# Designing a nanobody against a MalT-like TPR domain protein

The target is a MalT-like TPR region domain-containing protein from the Terrabacteria group.

Target sequence: MAHASRFHWGEVGTPLHFLRGEWQIARAYALAGMGESALYHARHCLSMCESENIGDFDLAFAHEAMARAYQVLGDETQKQVHLKEALAAAETIAKQENKDYLLSELQSIFDRQ

Starting nanobody, numbered sequentially: QVQLVESGGGLVQAGGSLRLSCAASGFTIRKNIIYWYRQAPGKEREWVAAIIVEEDFEEYADSVKGRFTISRDNAKNTVYLQMNSLKPEDTAVYYCYVYIKRPYWGQGTQVTVSA

Predicted structure:
């Protein structure tokens, strides 16, 4: 499980499983500097959240993935739209450890090393 | 070492205003996302506001939109929370927070809003 150590993945073969897999792929492409590929998979995460009525943790990360992809692409306007949505969705995350994880990923978008 | 110190809390009547400060040391606020949280007695901590200084980006929880304004002074390495039109429901300990390789919380400052 790619990021299971701090929280549980959903059940295998569920919309959550596919969504979280797409998130990991989007993140990998973004870290490789491949903004268009990152955006494709990030959009899929977000679309799955919307179609399956998934909120909270997974919705926040879908928007984080969108913002990360737009950062790579240099689209400041769309990046800020999705930062806003990520923070709004994160408001409902119950466990602070899960919020901290989201906030750490948001912070990493702006690390300029 | 990373440190956050809140100040400016106090007792105020409903409808009043307070300005909180979060003085940061050991890192530069300019390159980080700084958050305000609050915790009312017997309740879970809740997010209030965030600022990404370098992006001129600010966002607020729905419960405080239009009443609270987050801002900063880069020269003083300090973030502020201006709280207007205060309600008894705003009574809480207010914390600032930053994530730099790990979470850092301030000690908190008490805000009490009397009816």
């Amino acid at each position: 499980m790619a990021h299971a150590s701090r929280f549980h993945w959903g059940e295998v073969g569920t919309p959550l499983h596919f969504l979280r897999g797409e998130w990991q792929i989007a993140r990998a492409y973004a870290l490789a500097g491949m903004g268009e590929s990152a955006l494709y998979h990030a959009r899929h995460c977000l679309s799955m959240c919307e179609s399956e009525n998934i909120g909270d943790f997974d919705l926040a990360f879908a928007h984080e993935a969108m913002a990360r992809a737009y950062q790579v692409l240099g689209d400041e306007t769309q990046k800020q739209v999705h930062l806003k949505e990520a923070l709004a969705a994160a408001e409902t995350i119950a466990k602070q450890e899960n919020k901290d994880y989201l906030l750490s990923e948001l912070q990493s978008i702006f690390d300029r090393q | 070492q990373v440190q956050l110190v809140e100040s400016g809390g106090g007792l105020v009547q409903a409808g009043g205003s307070l300005r909180l400060s979060c003085a940061a040391s050991g890192f530069t606020i300019r390159k980080n996302i700084i958050y305000w949280y609050r915790q009312a007695p017997g309740k879970e901590r809740e997010w209030v506001a965030a600022i990404i200084v370098e992006e001129d980006f600010e966002e607020y929880a729905d419960s405080v939109k239009g009443r609270f304004t987050i801002s900063r002074d880069n020269a003083k390495n300090t973030v502020y929370l201006q709280m207007n039109s205060l309600k008894p429901e705003d009574t809480a300990v207010y914390y600032c927070y930053v994530y730099i390789k790990r979470p850092y919380w301030g000690q908190g400052t008490q805000v009490t809003v009397s009816a």

Every structure and binding effect described here is computed rather than measured.

## Design 1

Are the binder edits N32D, E59Q and Y99G together bad news for binding? Yes, predicted binding suffers badly. Originally, N32 in CDR1 hydrogen-bonds to target Q107, E59 in CDR2 rests against target K84, and Y99 in CDR3 lies on target S104. The variant has no reliable pose, and no single edit can be blamed.

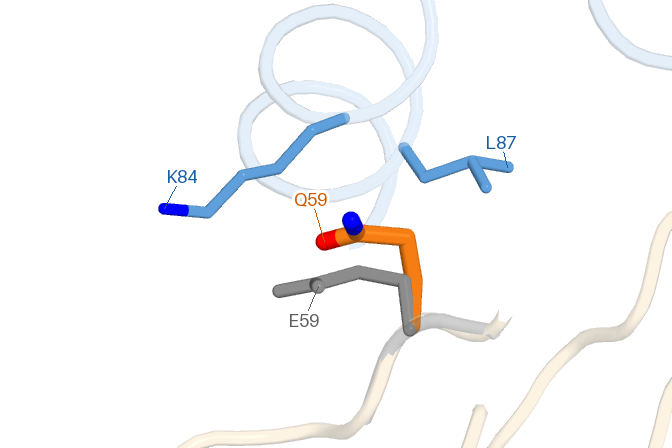
E59Q near target K84 and L87, overlaid on the earlier pose, with the old side chain gray, the new one orange and target residues blue. Dashes in these pictures mark polar contacts in a single prediction; a bond that most other predictions lack is treated as absent in the text.

## Design 2

How does N32R stack up against the running best? It comes out ahead on predicted binding. The hydrogen bond to target Q107 gives way to a salt bridge with target D111. Arginine's length and positive charge plausibly suit this acidic loop residue. N32R carries forward.

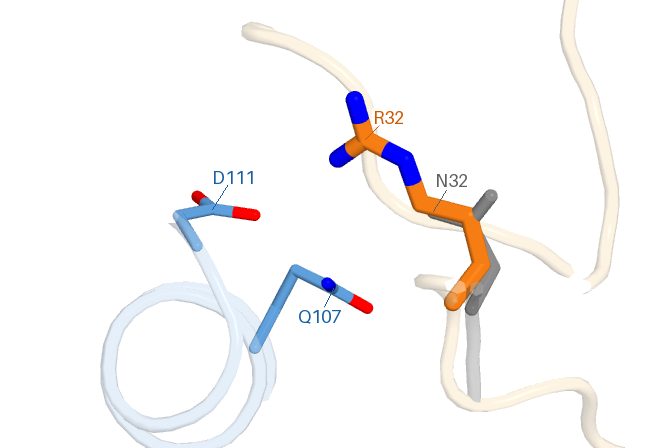
N32R with target Q107 and D111.

## Design 3

Does Y99S sacrifice binding strength? No, predicted strength improves. Tyrosine packs against target S104, whereas serine only grazes L103, S104 and Q107. A small polar side chain may let CDR3 settle more comfortably against this helix. Y99S is kept.

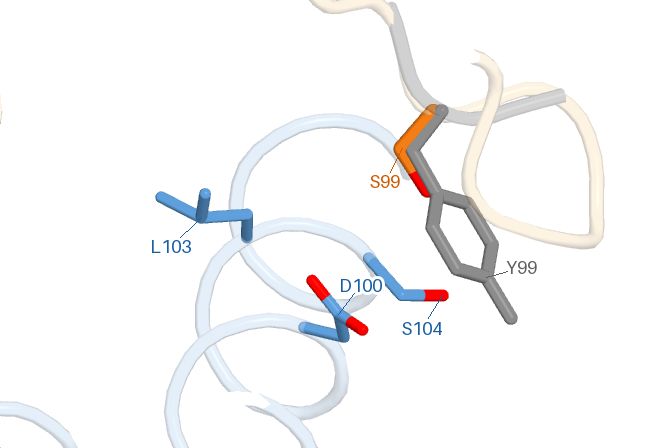
Y99S with target D100, L103 and S104.

## Design 4

Is Y35K, in CDR1, a favourable change? No, it is predicted to be strongly unfavourable. Tyrosine lies against target L87 and L103. Lysine keeps L103 and forms a salt bridge with E91, but approaches the target's positive K99. Binder I52 gains packing, while K31 loses its backbone hydrogen bond to target Q107 and I33 leaves target F110. A charge beside leucines and another lysine probably costs more than the salt bridge repays.

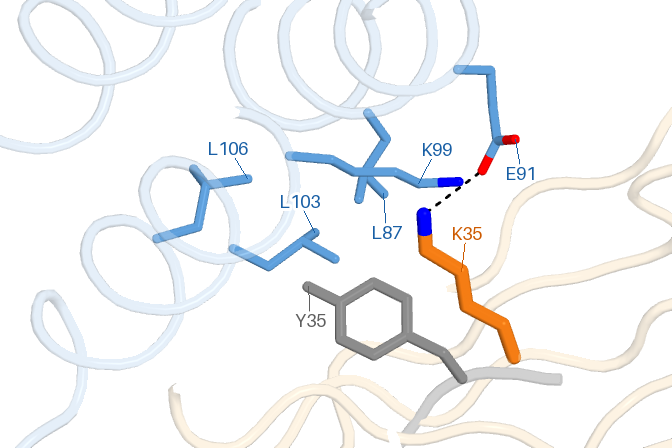
Y35K with target L87, E91, K99, L103 and L106.

## Design 5

Does I33Y count as a gain, a loss or neutral? It is a large predicted loss. Isoleucine in CDR1 nestles against target L106, Q107 and F110, with its backbone hydrogen-bonded to Q107. With tyrosine, the model cannot place the binder confidently. The ring may be too bulky for this spot.

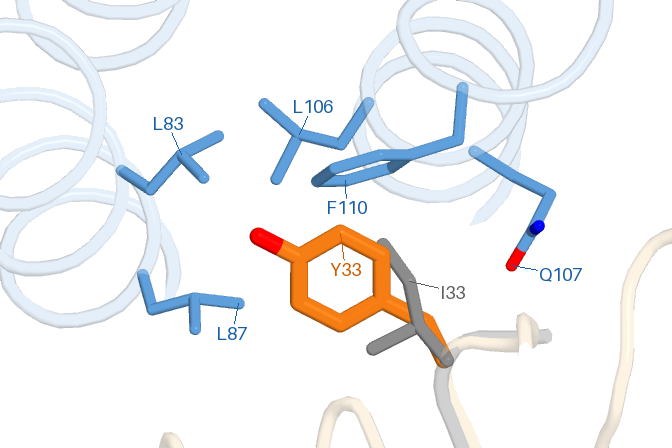
I33Y with target L83, L87, L106, Q107 and F110.

## Design 6

Does S99L spell trouble for binding? Yes, predicted binding falls sharply. Leucine replaces serine's light touch with packing on target D100 and S104, while binder P103 loses contact with D100. As with tyrosine, a larger side chain seems unwelcome on this polar surface, perhaps because it displaces the loop.

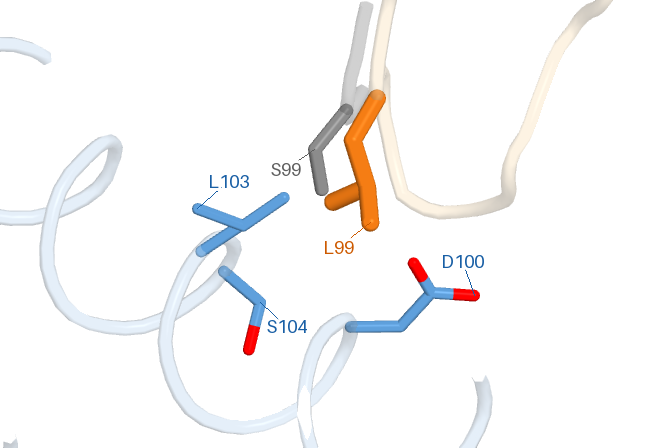
S99L with target D100, L103 and S104.

## Design 7

Where does Y35F stand against the running best? It falls behind in predicted binding. Phenylalanine lacks only tyrosine's hydroxyl and packs against the same target residues, L87 and L103. The contacts do not explain the drop.

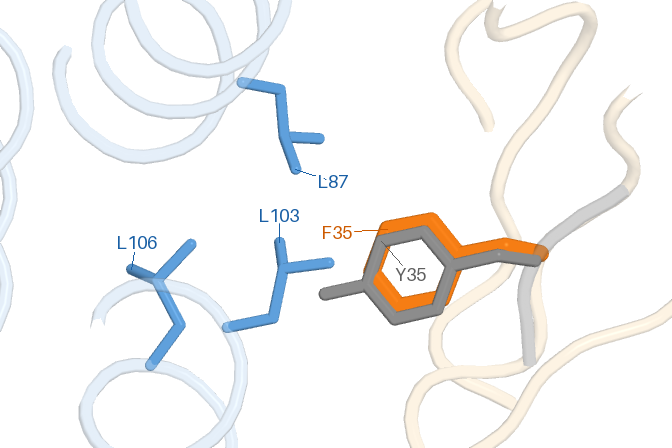
Y35F with target L87, L103 and L106.

## Design 8

Does Y97F, in CDR3, give up binding strength? Yes, the modelled binding weakens. Both rings lie against target L103, but only tyrosine can hydrogen-bond to target D100. Losing that bond is the likely cost.

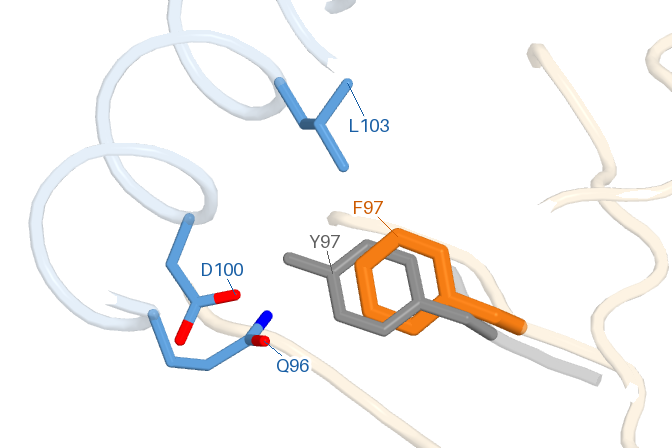
Y97F with target Q96, D100 and L103.

## Design 9

Do K31Q, E55F and F57E together favour binding? No, the prediction is much poorer. In CDR1, Q31 merely brushes target F110, losing K31's backbone hydrogen bond to Q107. In CDR2, F55 packs on target K79 and Q80 but gives up E55's salt bridge to K79. E57 trades phenylalanine's packing along target Q80, L83, K84 and L87 for a hydrogen bond and packing with Q80 and a salt bridge with K84.

The binder shifts, gaining hydrogen bonds through Y35 and Y37 but loosening the packing of I33 and I52. The edits' separate effects cannot be untangled.

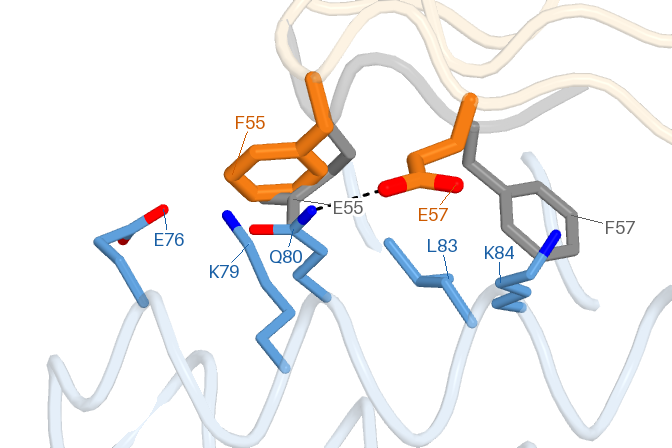
E55F and F57E with target E76, K79, Q80, L83 and K84, the old binder overlaid on the new pose.

## Design 10

Is Y35R best classed as a gain, a loss or neutral? It is a heavy predicted loss. Tyrosine's packing on target L87 and L103 gives way to an uncertain pose. Together with the lysine result, this suggests that the leucine patch tolerates long, positive side chains poorly.

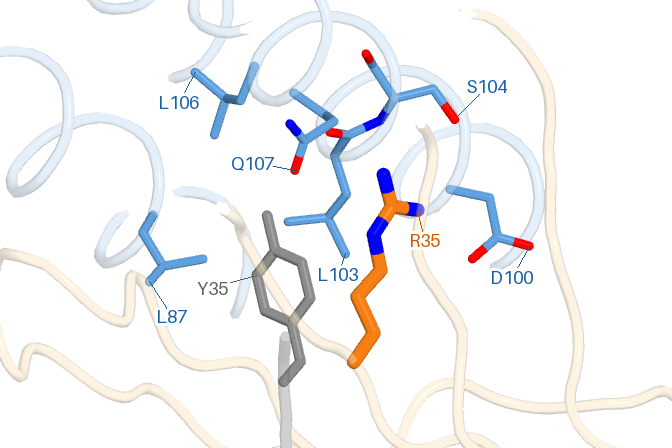
Y35R with target L87, D100, L103, S104, L106 and Q107.

## Design 11

Is E55R bad news for binding? Yes, binding is expected to suffer greatly. Glutamate forms a salt bridge with target K79 and packs on F110, though it lies near the negative E76. Arginine yields no dependable pose. Pairing with K79 apparently matters more than avoiding E76.

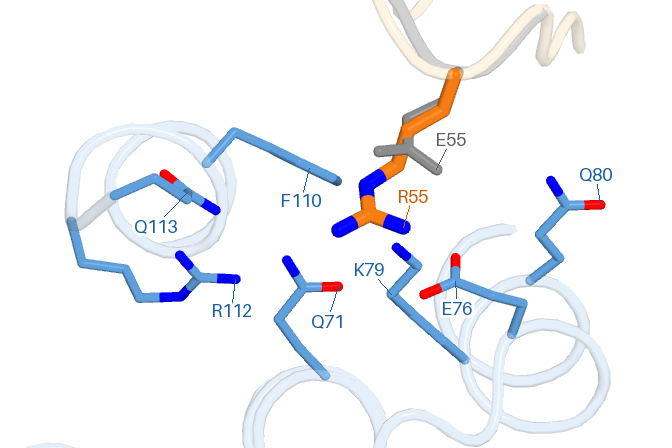
E55R overlaid on the earlier pose, with target Q71, E76, K79, Q80, F110, R112 and Q113.

## Design 12

How does R32Y compare with the running best? The two are roughly level in predicted binding. Tyrosine loses the salt bridge to target D111 and lies against Q107 instead. Packing can apparently substitute for the charge pair. With no clear improvement, R32 stays.

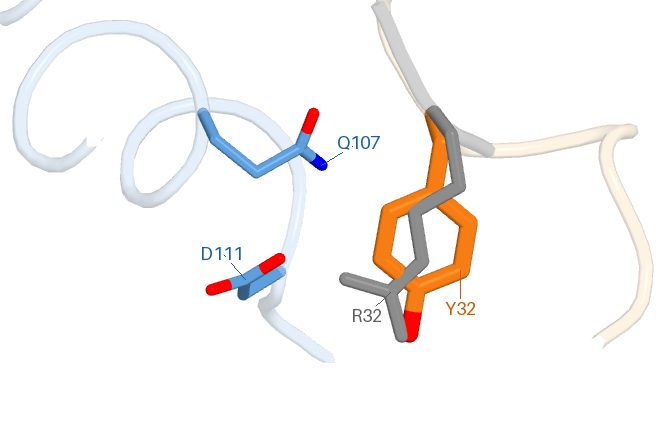
R32Y with target Q107 and D111.

## Design 13

Do R32H, I33N and F57L together cost binding strength? Yes, a great deal, according to the prediction. They replace the arginine paired with target D111, the isoleucine against L106 and F110, and the ring along Q80 to L87. No trustworthy pose emerges. Polar asparagine facing a greasy patch is a suspect, but that edit is not tested alone.

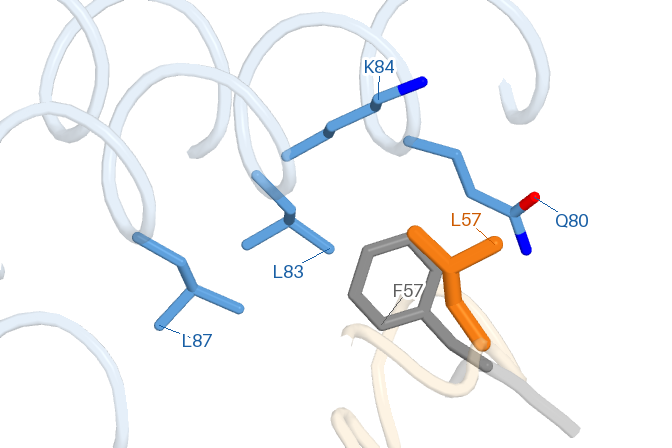
F57L overlaid on the earlier pose, with target Q80, L83, K84 and L87.

## Design 14

Are K31R, E54I and F57L a favourable combination? Yes, predicted binding improves. R31 keeps the backbone hydrogen bond to target Q107 and adds a bond to the backbone of F110. In CDR2, E54 has no lasting target contact, whereas I54 packs on F110. L57 retains target Q80 and K84 but releases L83 and L87.

Binder I52 now reaches both of those leucines and A50 reaches L87, although I33 stops packing on target Q107 and E59 leaves K84. Better nonpolar coverage may help, but no edit can be credited individually. All three carry forward.

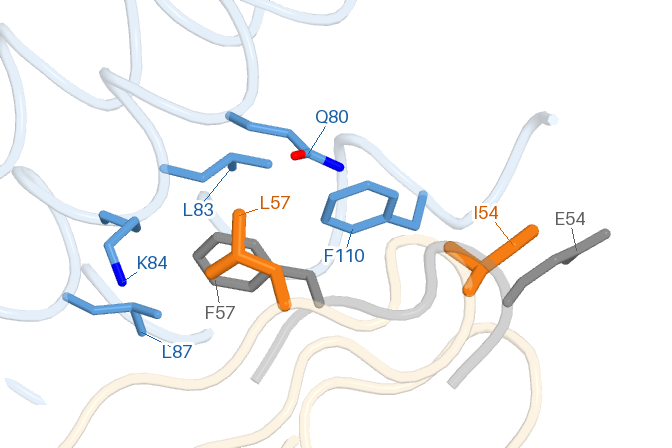
F57L and E54I with target Q80, L83, K84, L87 and F110.

## Design 15

Is E55L a gain, a loss or neutral? It is a large loss in predicted binding. Glutamate here pairs with target K79, hydrogen-bonds to Q80 and packs on L83 and F110. Leucine offers neither charge nor side-chain hydrogen bonding, and leaves the pose unresolved. With E55R, this points to a need for the acidic group.

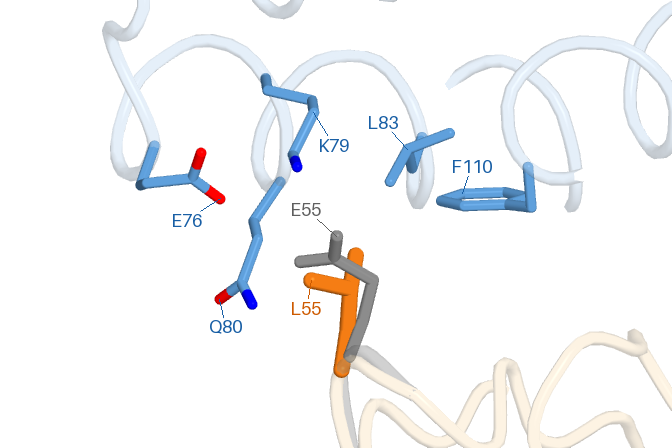
E55L overlaid on the earlier pose, with target E76, K79, Q80, L83 and F110.

## Design 16

Is Y35V bad news for binding? No, predicted binding rises. Tyrosine packs on target L87 and L103, while valine only skims L103. Binder I33 gains packing on L103 and Q107, and framework Y37 hydrogen-bonds to target Q96. In exchange, I33 leaves target F110, and R31 and E58 lose backbone hydrogen bonds to target Q107 and K84, respectively. A small, uncharged side chain may let its neighbours approach more closely. Y35V is kept.

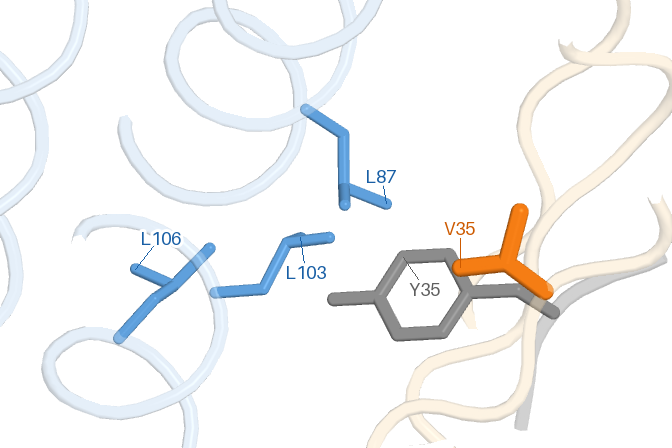
Y35V with target L87, L103 and L106.

## What this target wants

Design 16 is the best overall, carrying K31R, N32R, Y35V, E54I, F57L and Y99S. Its modelled interface is confident, and its predicted binding is far better than the starting nanobody's.

Final sequence: QVQLVESGGGLVQAGGSLRLSCAASGFTIRRRIIVWYRQAPGKEREWVAAIIVIEDLEEYADSVKGRFTISRDNAKNTVYLQMNSLKPEDTAVYYCYVSIKRPYWGQGTQVTVSA

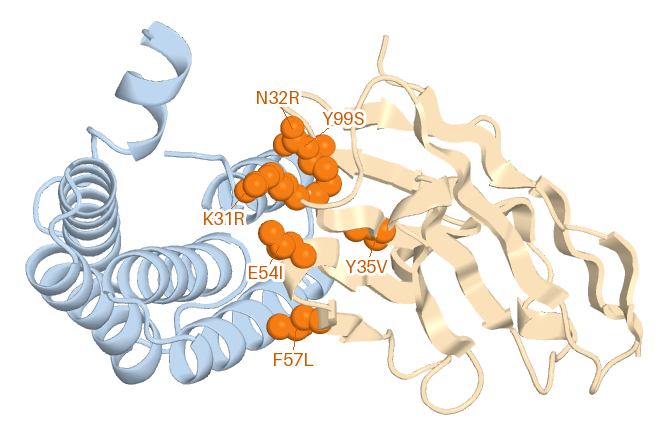
The final complex, with the target pale blue, the binder pale orange and side chains that differ from the start as orange spheres.

The predictions favour nonpolar coverage of target L83, L87, L103, L106 and F110, supplied by binder I33, W47, A50, I52, I54 and L57. Around that patch, they favour glutamate at binder position 55 for target K79 and Q80, and tyrosine at 97 for target D100. Position 32 accepts either arginine, reaching target D111, or tyrosine, resting on Q107. R31 bonds to the backbone of target F110, though its benefit, like that of I54 and L57, appears only in combination.

Small side chains do best at two binder positions: valine at 35 and serine at 99. The predictions argue against positive charge at 35, tyrosine at 33, larger side chains at 99, and removing either the acid at 55 or the hydroxyl at 97.